# Mutations at the interface of a nanobody and a DUF1127 protein

The nanobody covered several helical segments and a connecting loop on the target, a DUF1127 domain-containing protein from Rhodobacterales. All structures and effects were computed, and none was confirmed by experiment.

Target sequence: MQTYDALPAPLRLWLGQAVLPWSPTSARRIWNTARARGLSENDALSMLSKAEAKTLSRDTFSTQIPRNF

Starting nanobody: EVQLLESGGGEVQPGGSLRLSCAASGFSIDNYGMSWYRQAPGKQREWVSTIYSFGITAYAESVKGRFTISRDNAKNTLYLQMSSLRAEDTAVYYCAAARRRRGSDERYNYWGQGTLVTVKP

Modelled complex:
Amino acid sequence: MQTYDALPAPLRLWLGQAVLPWSPTSARRIWNTARARGLSENDALSMLSKAEAKTLSRDTFSTQIPRNF
Amino acid sequence: EVQLLESGGGEVQPGGSLRLSCAASGFSIDNYGMSWYRQAPGKQREWVSTIYSFGITAYAESVKGRFTISRDNAKNTLYLQMSSLRAEDTAVYYCAAARRRRGSDERYNYWGQGTLVTVKP
């Protein structure tokens, strides 16, 4: 996870809270695309959240989160 | 000790409304991605909604426009406001919390015991 600490702070926070186990690389790709289009940081996070929602809605069998404590 | 405790379930007529609550203890919900899931009899558990930092929310298409996720960080409580309820919404609803441990791919995941919502046919 060496690239995790190099992420912009808002993206790092979102990645820590995400439902799915995103890689830092895949999350940064969407972030970079949004920021290159001139979208705000919150709009970039909304893009990530919409991408996550699409996956979670499409594949209900595979969206179960493993229990751990 | 970490606990998530759902409440507010019950029986309701089609078109009715309910508000579910999920009280968290042992951790602060403002540091977690907080989600609702549901499981209908004979079906797989499915994602319903998630709330993140900065007021960002996401919803399953089947509930969009009818359900609203929110939280009160001071009360350490997650909510799901359900309206325009349908028979298809009948399920046990679960509260879930997820957070990535910093610097690793290890994650904290916590689940409640569930609260039953029955929408009468």
């Amino acid at each position: 996870m060496q690239t995790y600490d190099a992420l912009p702070a808002p993206l790092r926070l979102w990645l820590g809270q995400a439902v799915l186990p995103w890689s830092p690389t895949s999350a940064r790709r969407i972030w970079n695309t949004a920021r290159a289009r001139g979208l705000s940081e919150n709009d970039a996070l909304s893009m990530l959240s919409k991408a996550e929602a699409k996956t979670l809605s499409r594949d209900t069998f595979s969206t179960q989160i493993p229990r751990n404590f | 000790e970490v606990q998530l405790l759902e409440s507010g379930g019950g029986e309701v007529q089609p078109g009715g409304s309910l508000r579910l609550s999920c009280a968290a203890s042992g951790f602060s919900i403002d540091n977690y991605g907080m989600s609702w899931y549901r499981q209908a009899p004979g079906k797989q558990r499915e994602w319903v909604s998630t709330i993140y930092s900065f007021g960002i929310t996401a919803y399953a298409e089947s509930v969009k426009g009818r359900f609203t996720i929110s939280r009160d960080n001071a009360k350490n409580t997650l909510y799901l406001q359900m309206s325009s309820l349908r028979a298809e919404d009948t399920a046990v609803y679960y509260c879930a919390a997820a957070r990535r441990r910093r610097g690793s791919d290890e994650r904290y995941n916590y689940w409640g015991q569930g609260t039953l919502v029955t929408v009468k046919p």

Residues were numbered sequentially along each chain, without an antibody numbering scheme. Initially, the binder's CDR2 lay against target helix residues including Leu13, Gln17 and Leu45, while CDR3 reached Gly16 and the loop beginning at Ala18. Each step was made on the running best and compared with it.

Step 1. Gly33His in CDR1 was predicted to weaken binding greatly. The glycine had only grazed target Gln17. The variant could not be placed reliably on the target, so a lack of room for the histidine ring was only a possible explanation.

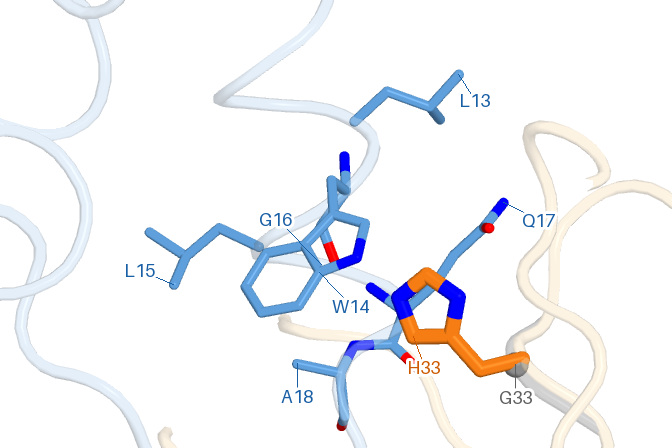
Gly33His overlaid on the earlier pose near target Leu13 to Ala18, with the old residue gray, the new orange and the target blue. Dashes in these pictures mark polar contacts in a single prediction; only those that persist from model to model count as bonds in the text.

Step 2. Ser35Tyr in CDR1 left predicted binding about the same and was not kept. Serine had brushed target Val19, whereas tyrosine rested against it and hydrogen-bonded to Glu52 and the Gln17 and Val19 backbone. Losses elsewhere, including binder Arg107's bond to target Ala18, may have offset these gains.

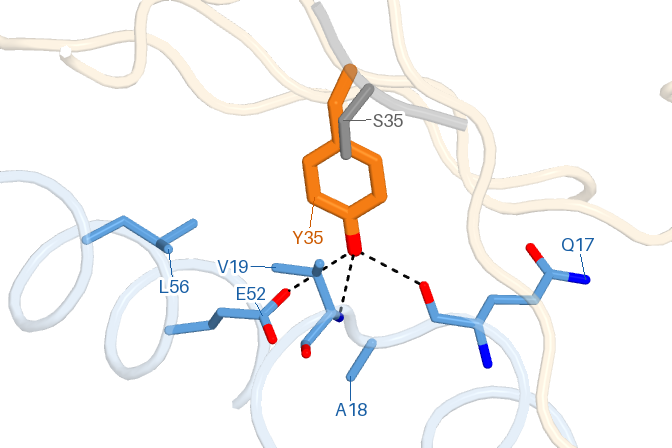
Ser35Tyr with target Gln17, Val19 and Glu52.

Step 3. Ser53Met in CDR2 made little predicted difference, and serine stayed. Methionine preserved the contact with target Leu13 and the main-chain hydrogen bond to Gln17. The hydroxyl's bond to Gln17 disappeared, perhaps balanced by a new one from the backbone of binder Asp30.

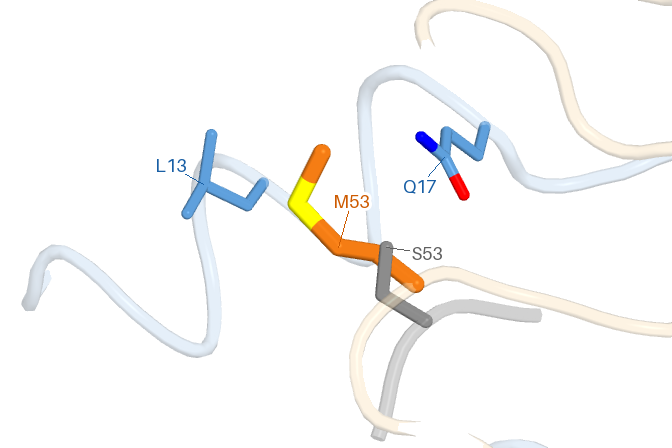
Ser53Met with target Leu13 and Gln17.

Step 4. With Asp105Arg in CDR3, predicted binding was stronger, and the variant became the running best. Neither residue touched the target consistently, so the effect appeared indirect. Reversing the charge may have rearranged the arginine-rich CDR3, where Arg100 traded contacts with target Tyr4 and Trp22 for Val19 and Pro21.

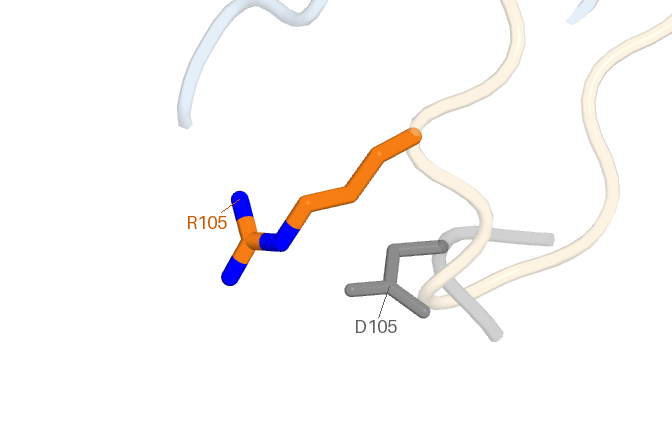
Asp105Arg, with the earlier binder overlaid on the new pose and no target residue near enough to draw.

Step 5. Asp30Ser in CDR1 and Arg107Phe in CDR3 together had a negative predicted effect and were dropped. Position 30 lost a faint contact with target Gln17. Phenylalanine lay against target Pro21, Gln64 and Ile65, giving up arginine's Val19 contact and its hydrogen bond to the Ser62 backbone. Neither mutation's share was isolated.

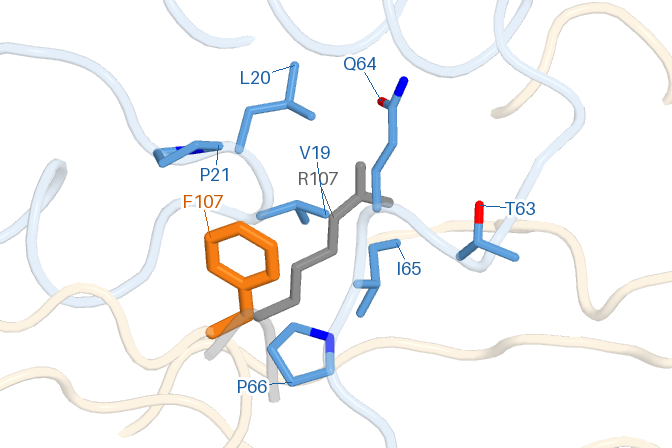
Arg107Phe with target Val19, Pro21, Gln64 and Ile65.

Step 6. Predicted binding was essentially unchanged by Arg100Lys in CDR3, so the running best stood. Lysine kept the main-chain pairing with target Gly16 and the bonds to the Ala18 and Val19 backbone. It no longer reached Leu20 or Pro21, suggesting that these contacts of the larger guanidinium group were dispensable.

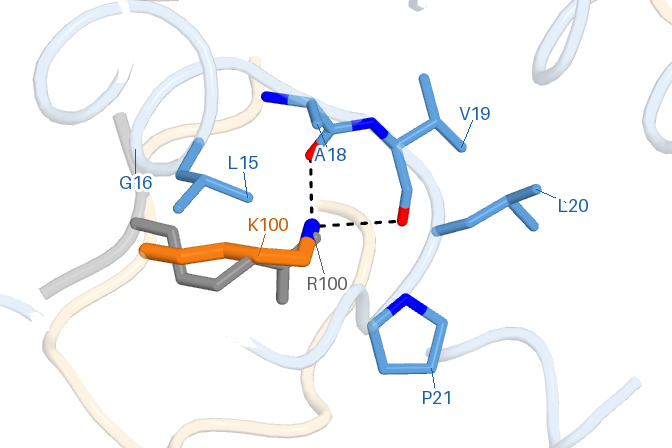
Arg100Lys with target Gly16 and Ala18 to Pro21.

Step 7. The CDR3 variant carrying Ala98Gln and Arg100Lys was predicted to bind more tightly, and both mutations were kept. Where alanine had skimmed the target, glutamine hydrogen-bonded to the Gln17 backbone and leaned on Val19. The pose shifted, with binder Lys100 meeting target Tyr4 while still pairing with Gly16. Since Arg100Lys alone had been neutral, glutamine probably supplied the gain, possibly in concert with lysine.

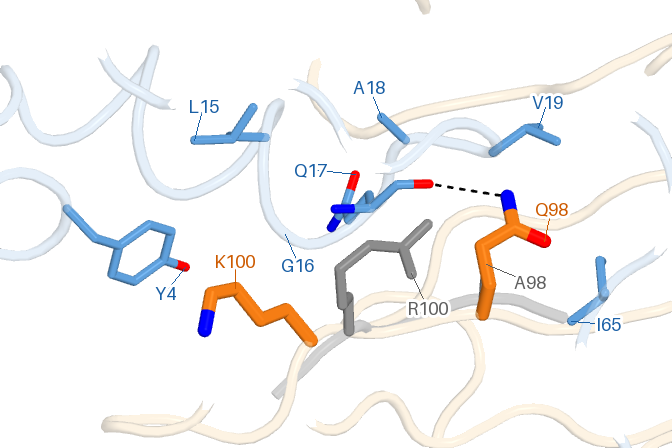
Ala98Gln and Arg100Lys with target Tyr4, Gly16, Gln17 and Val19.

Step 8. Gly33Ala in CDR1 made predicted binding much weaker and was discarded. The added methyl group pressed against target Gln17, and binder Gln98 lost its bond to that residue's backbone. Together with the histidine result, this suggested that position 33 needed the small size or backbone freedom of glycine.

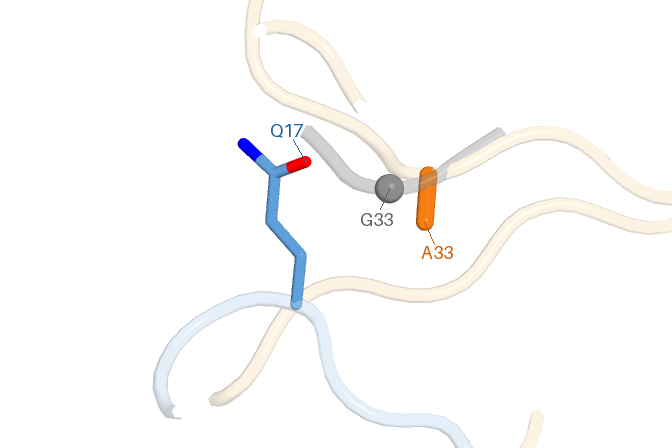
Gly33Ala with target Gln17.

Step 9. Arg99Phe in CDR3 was predicted to weaken binding and was not kept. Arginine had lightly touched target Gly16, and phenylalanine found no lasting partner. The neighboring binder Lys100 lost its main-chain bond to Gly16, so the cost may have come from a change in CDR3 shape.

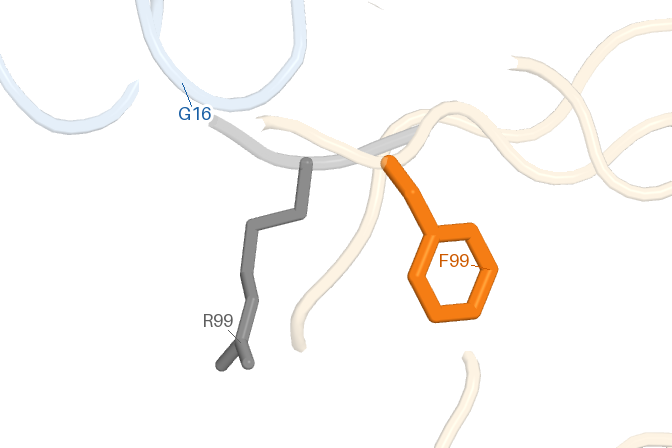
Arg99Phe with target Gly16.

Step 10. For Tyr32His in CDR1 with Asn109Asp in CDR3, the predicted effect was strongly negative, and neither was retained. Position 32 stayed in marginal contact with target Gln17, while position 109 exchanged light contacts with target Ile65 and Pro66 for a main-chain bond to Asn68. Binder Lys100 and Arg107 lost their bonds to target Gly16 and Ala18, respectively, a plausible cause that could not be assigned to either mutation.

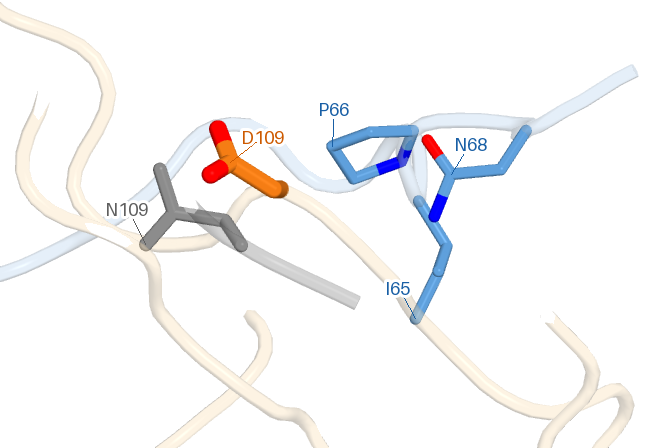
Asn109Asp with target Ile65, Pro66 and Asn68.

Step 11. With Gln98Phe and Tyr108Leu in CDR3, the nanobody was predicted to bind far more weakly, and the pair was dropped. Phenylalanine lacked the amide that had bonded to the target's Gln17 backbone, and it also lost the Val19 contact. Neither residue at position 108 engaged the target steadily, although an effect on CDR3 shape could not be excluded.

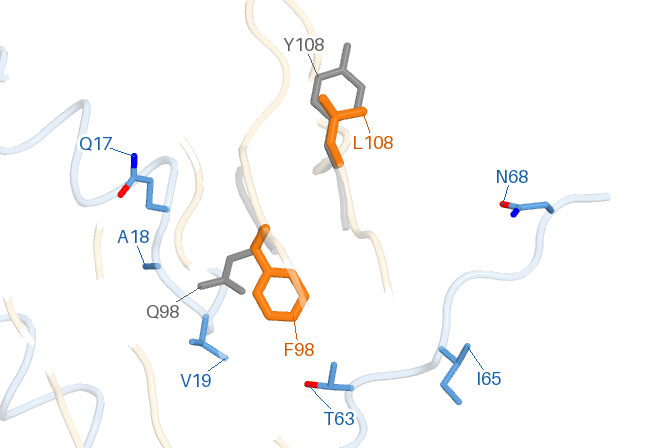
Gln98Phe and Tyr108Leu with target Gln17, Val19, Thr63 and Ile65.

Step 12. Thr50Val in CDR2 was predicted to weaken binding sharply, so threonine stayed. Both similarly sized residues touched target Val19, and the loss of binder Tyr52's contact with target Ser49 hardly explained so large an effect. The threonine hydroxyl may have supported the binder's own structure.

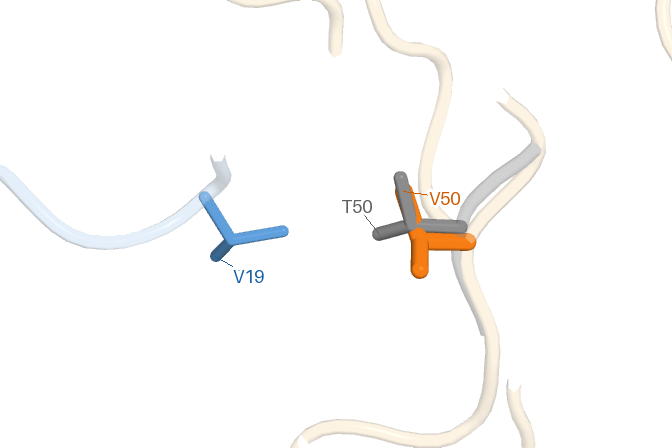
Thr50Val with target Val19.

Step 13. Asn109Trp in CDR3 was predicted to strengthen binding and was carried forward. Asparagine had grazed target Ile65 and Pro66, whereas the broad indole ring settled on the hydrophobic Val19. Binder Arg105 also gained contacts with target Pro21 and Ser23, and binder Lys100 with target Leu15, suggesting a closer fit across CDR3.

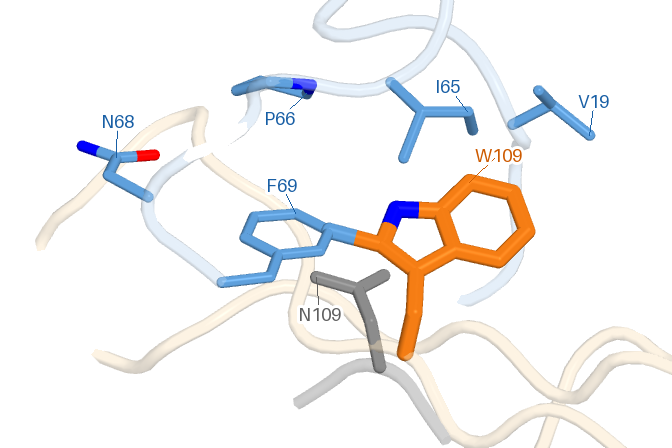
Asn109Trp with target Val19, Ile65 and Pro66.

Step 14. Predicted binding was weaker with Arg105Tyr and Arg107Lys in CDR3, and both arginines stayed. Tyrosine touched target Pro24 in place of Pro21 and Ser23, forfeiting a bond to the Pro21 backbone. Lysine still bonded to the target backbone at Leu15 and Ala18 but missed Leu20. Either loss could have contributed.

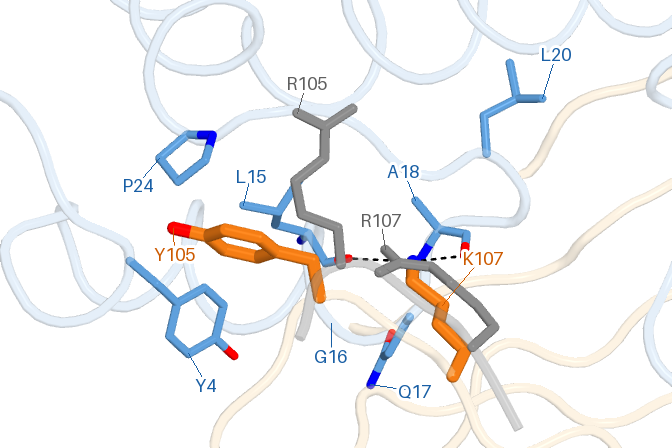
Arg105Tyr and Arg107Lys with target Leu15, Ala18, Leu20 and Pro24.

Step 15. Trp109Leu in CDR3 had a negative predicted effect and was set aside. Leucine lay against target Pro66 and Phe69 instead of Val19, and the contacts that binder Lys100 and Arg105 had gained in step 13 disappeared. Hydrophobicity alone seemed insufficient without tryptophan's size and shape.

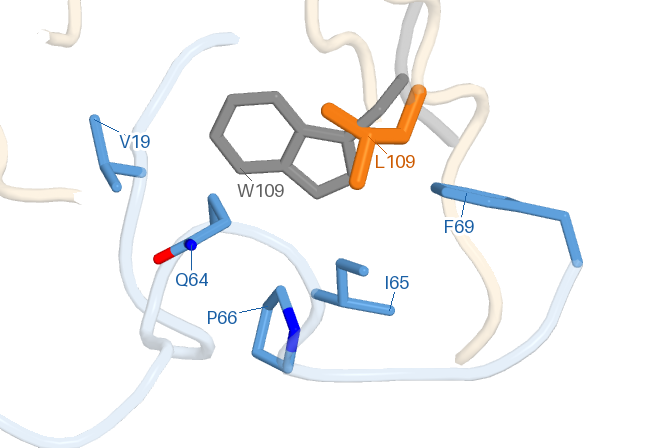
Trp109Leu with target Val19, Pro66 and Phe69.

Step 16. The CDR3 variant Arg107Tyr was predicted to bind more weakly and was not kept. Tyrosine touched target Pro21 and bonded to the Val19 backbone, but arginine's bonds to the Leu15, Ala18 and Leu20 backbone were lost. A guanidinium group can donate hydrogen bonds to several carbonyls at once, which probably suited this stretch better than a hydroxyl did.

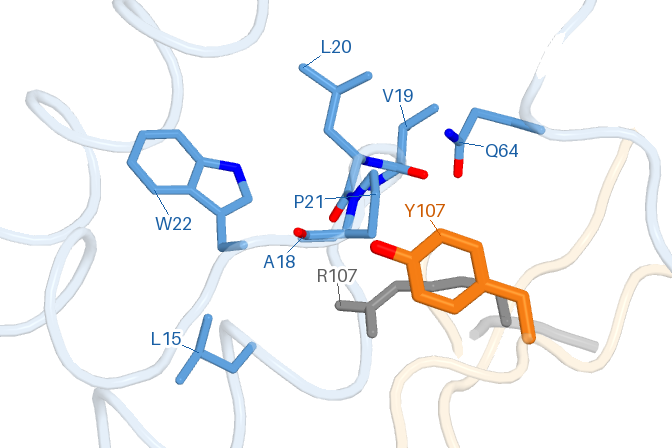
Arg107Tyr with target Leu15 and Ala18 to Trp22.

The best design overall came from step 13 and carried Ala98Gln, Arg100Lys, Asp105Arg and Asn109Trp. Its interface was modelled with confidence, and it was predicted to bind far more tightly than the starting nanobody.

Final nanobody: EVQLLESGGGEVQPGGSLRLSCAASGFSIDNYGMSWYRQAPGKQREWVSTIYSFGITAYAESVKGRFTISRDNAKNTLYLQMSSLRAEDTAVYYCAAQRKRRGSRERYWYWGQGTLVTVKP

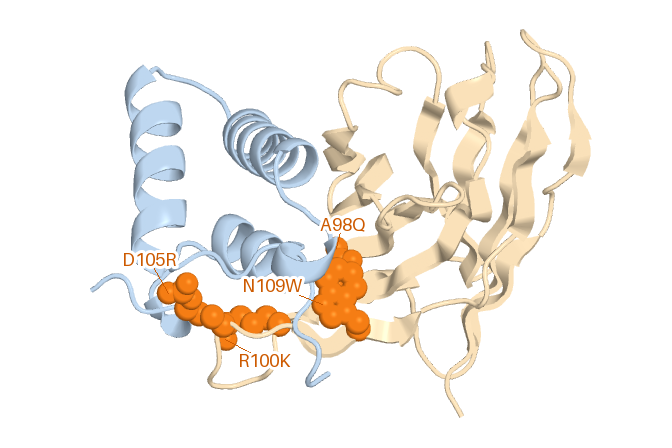
The final complex, with the target pale blue, the binder pale orange and the side chains that differ from the start as orange spheres.

Against this target, the predictions favored a CDR3 that hydrogen-bonded to the exposed target backbone from Leu15 to Pro21 and covered Val19. In the binder, this meant glutamine at 98, arginines at 105 and 107, and tryptophan at 109. Either lysine or arginine served at 100, whose main chain paired with target Gly16. On the target's helices, the modelled interface rested on the aromatic and aliphatic binder residues Trp47, Tyr52, Phe54 and Ile56, none of which was varied, while position 53 accepted serine or methionine.

The predictions disfavored adding a side chain at binder Gly33, replacing Thr50 with valine, shrinking Trp109 to leucine, and placing aromatic rings at 99 or 107. They also argued against trading CDR3's hydrogen bonds to the target backbone for new contacts elsewhere.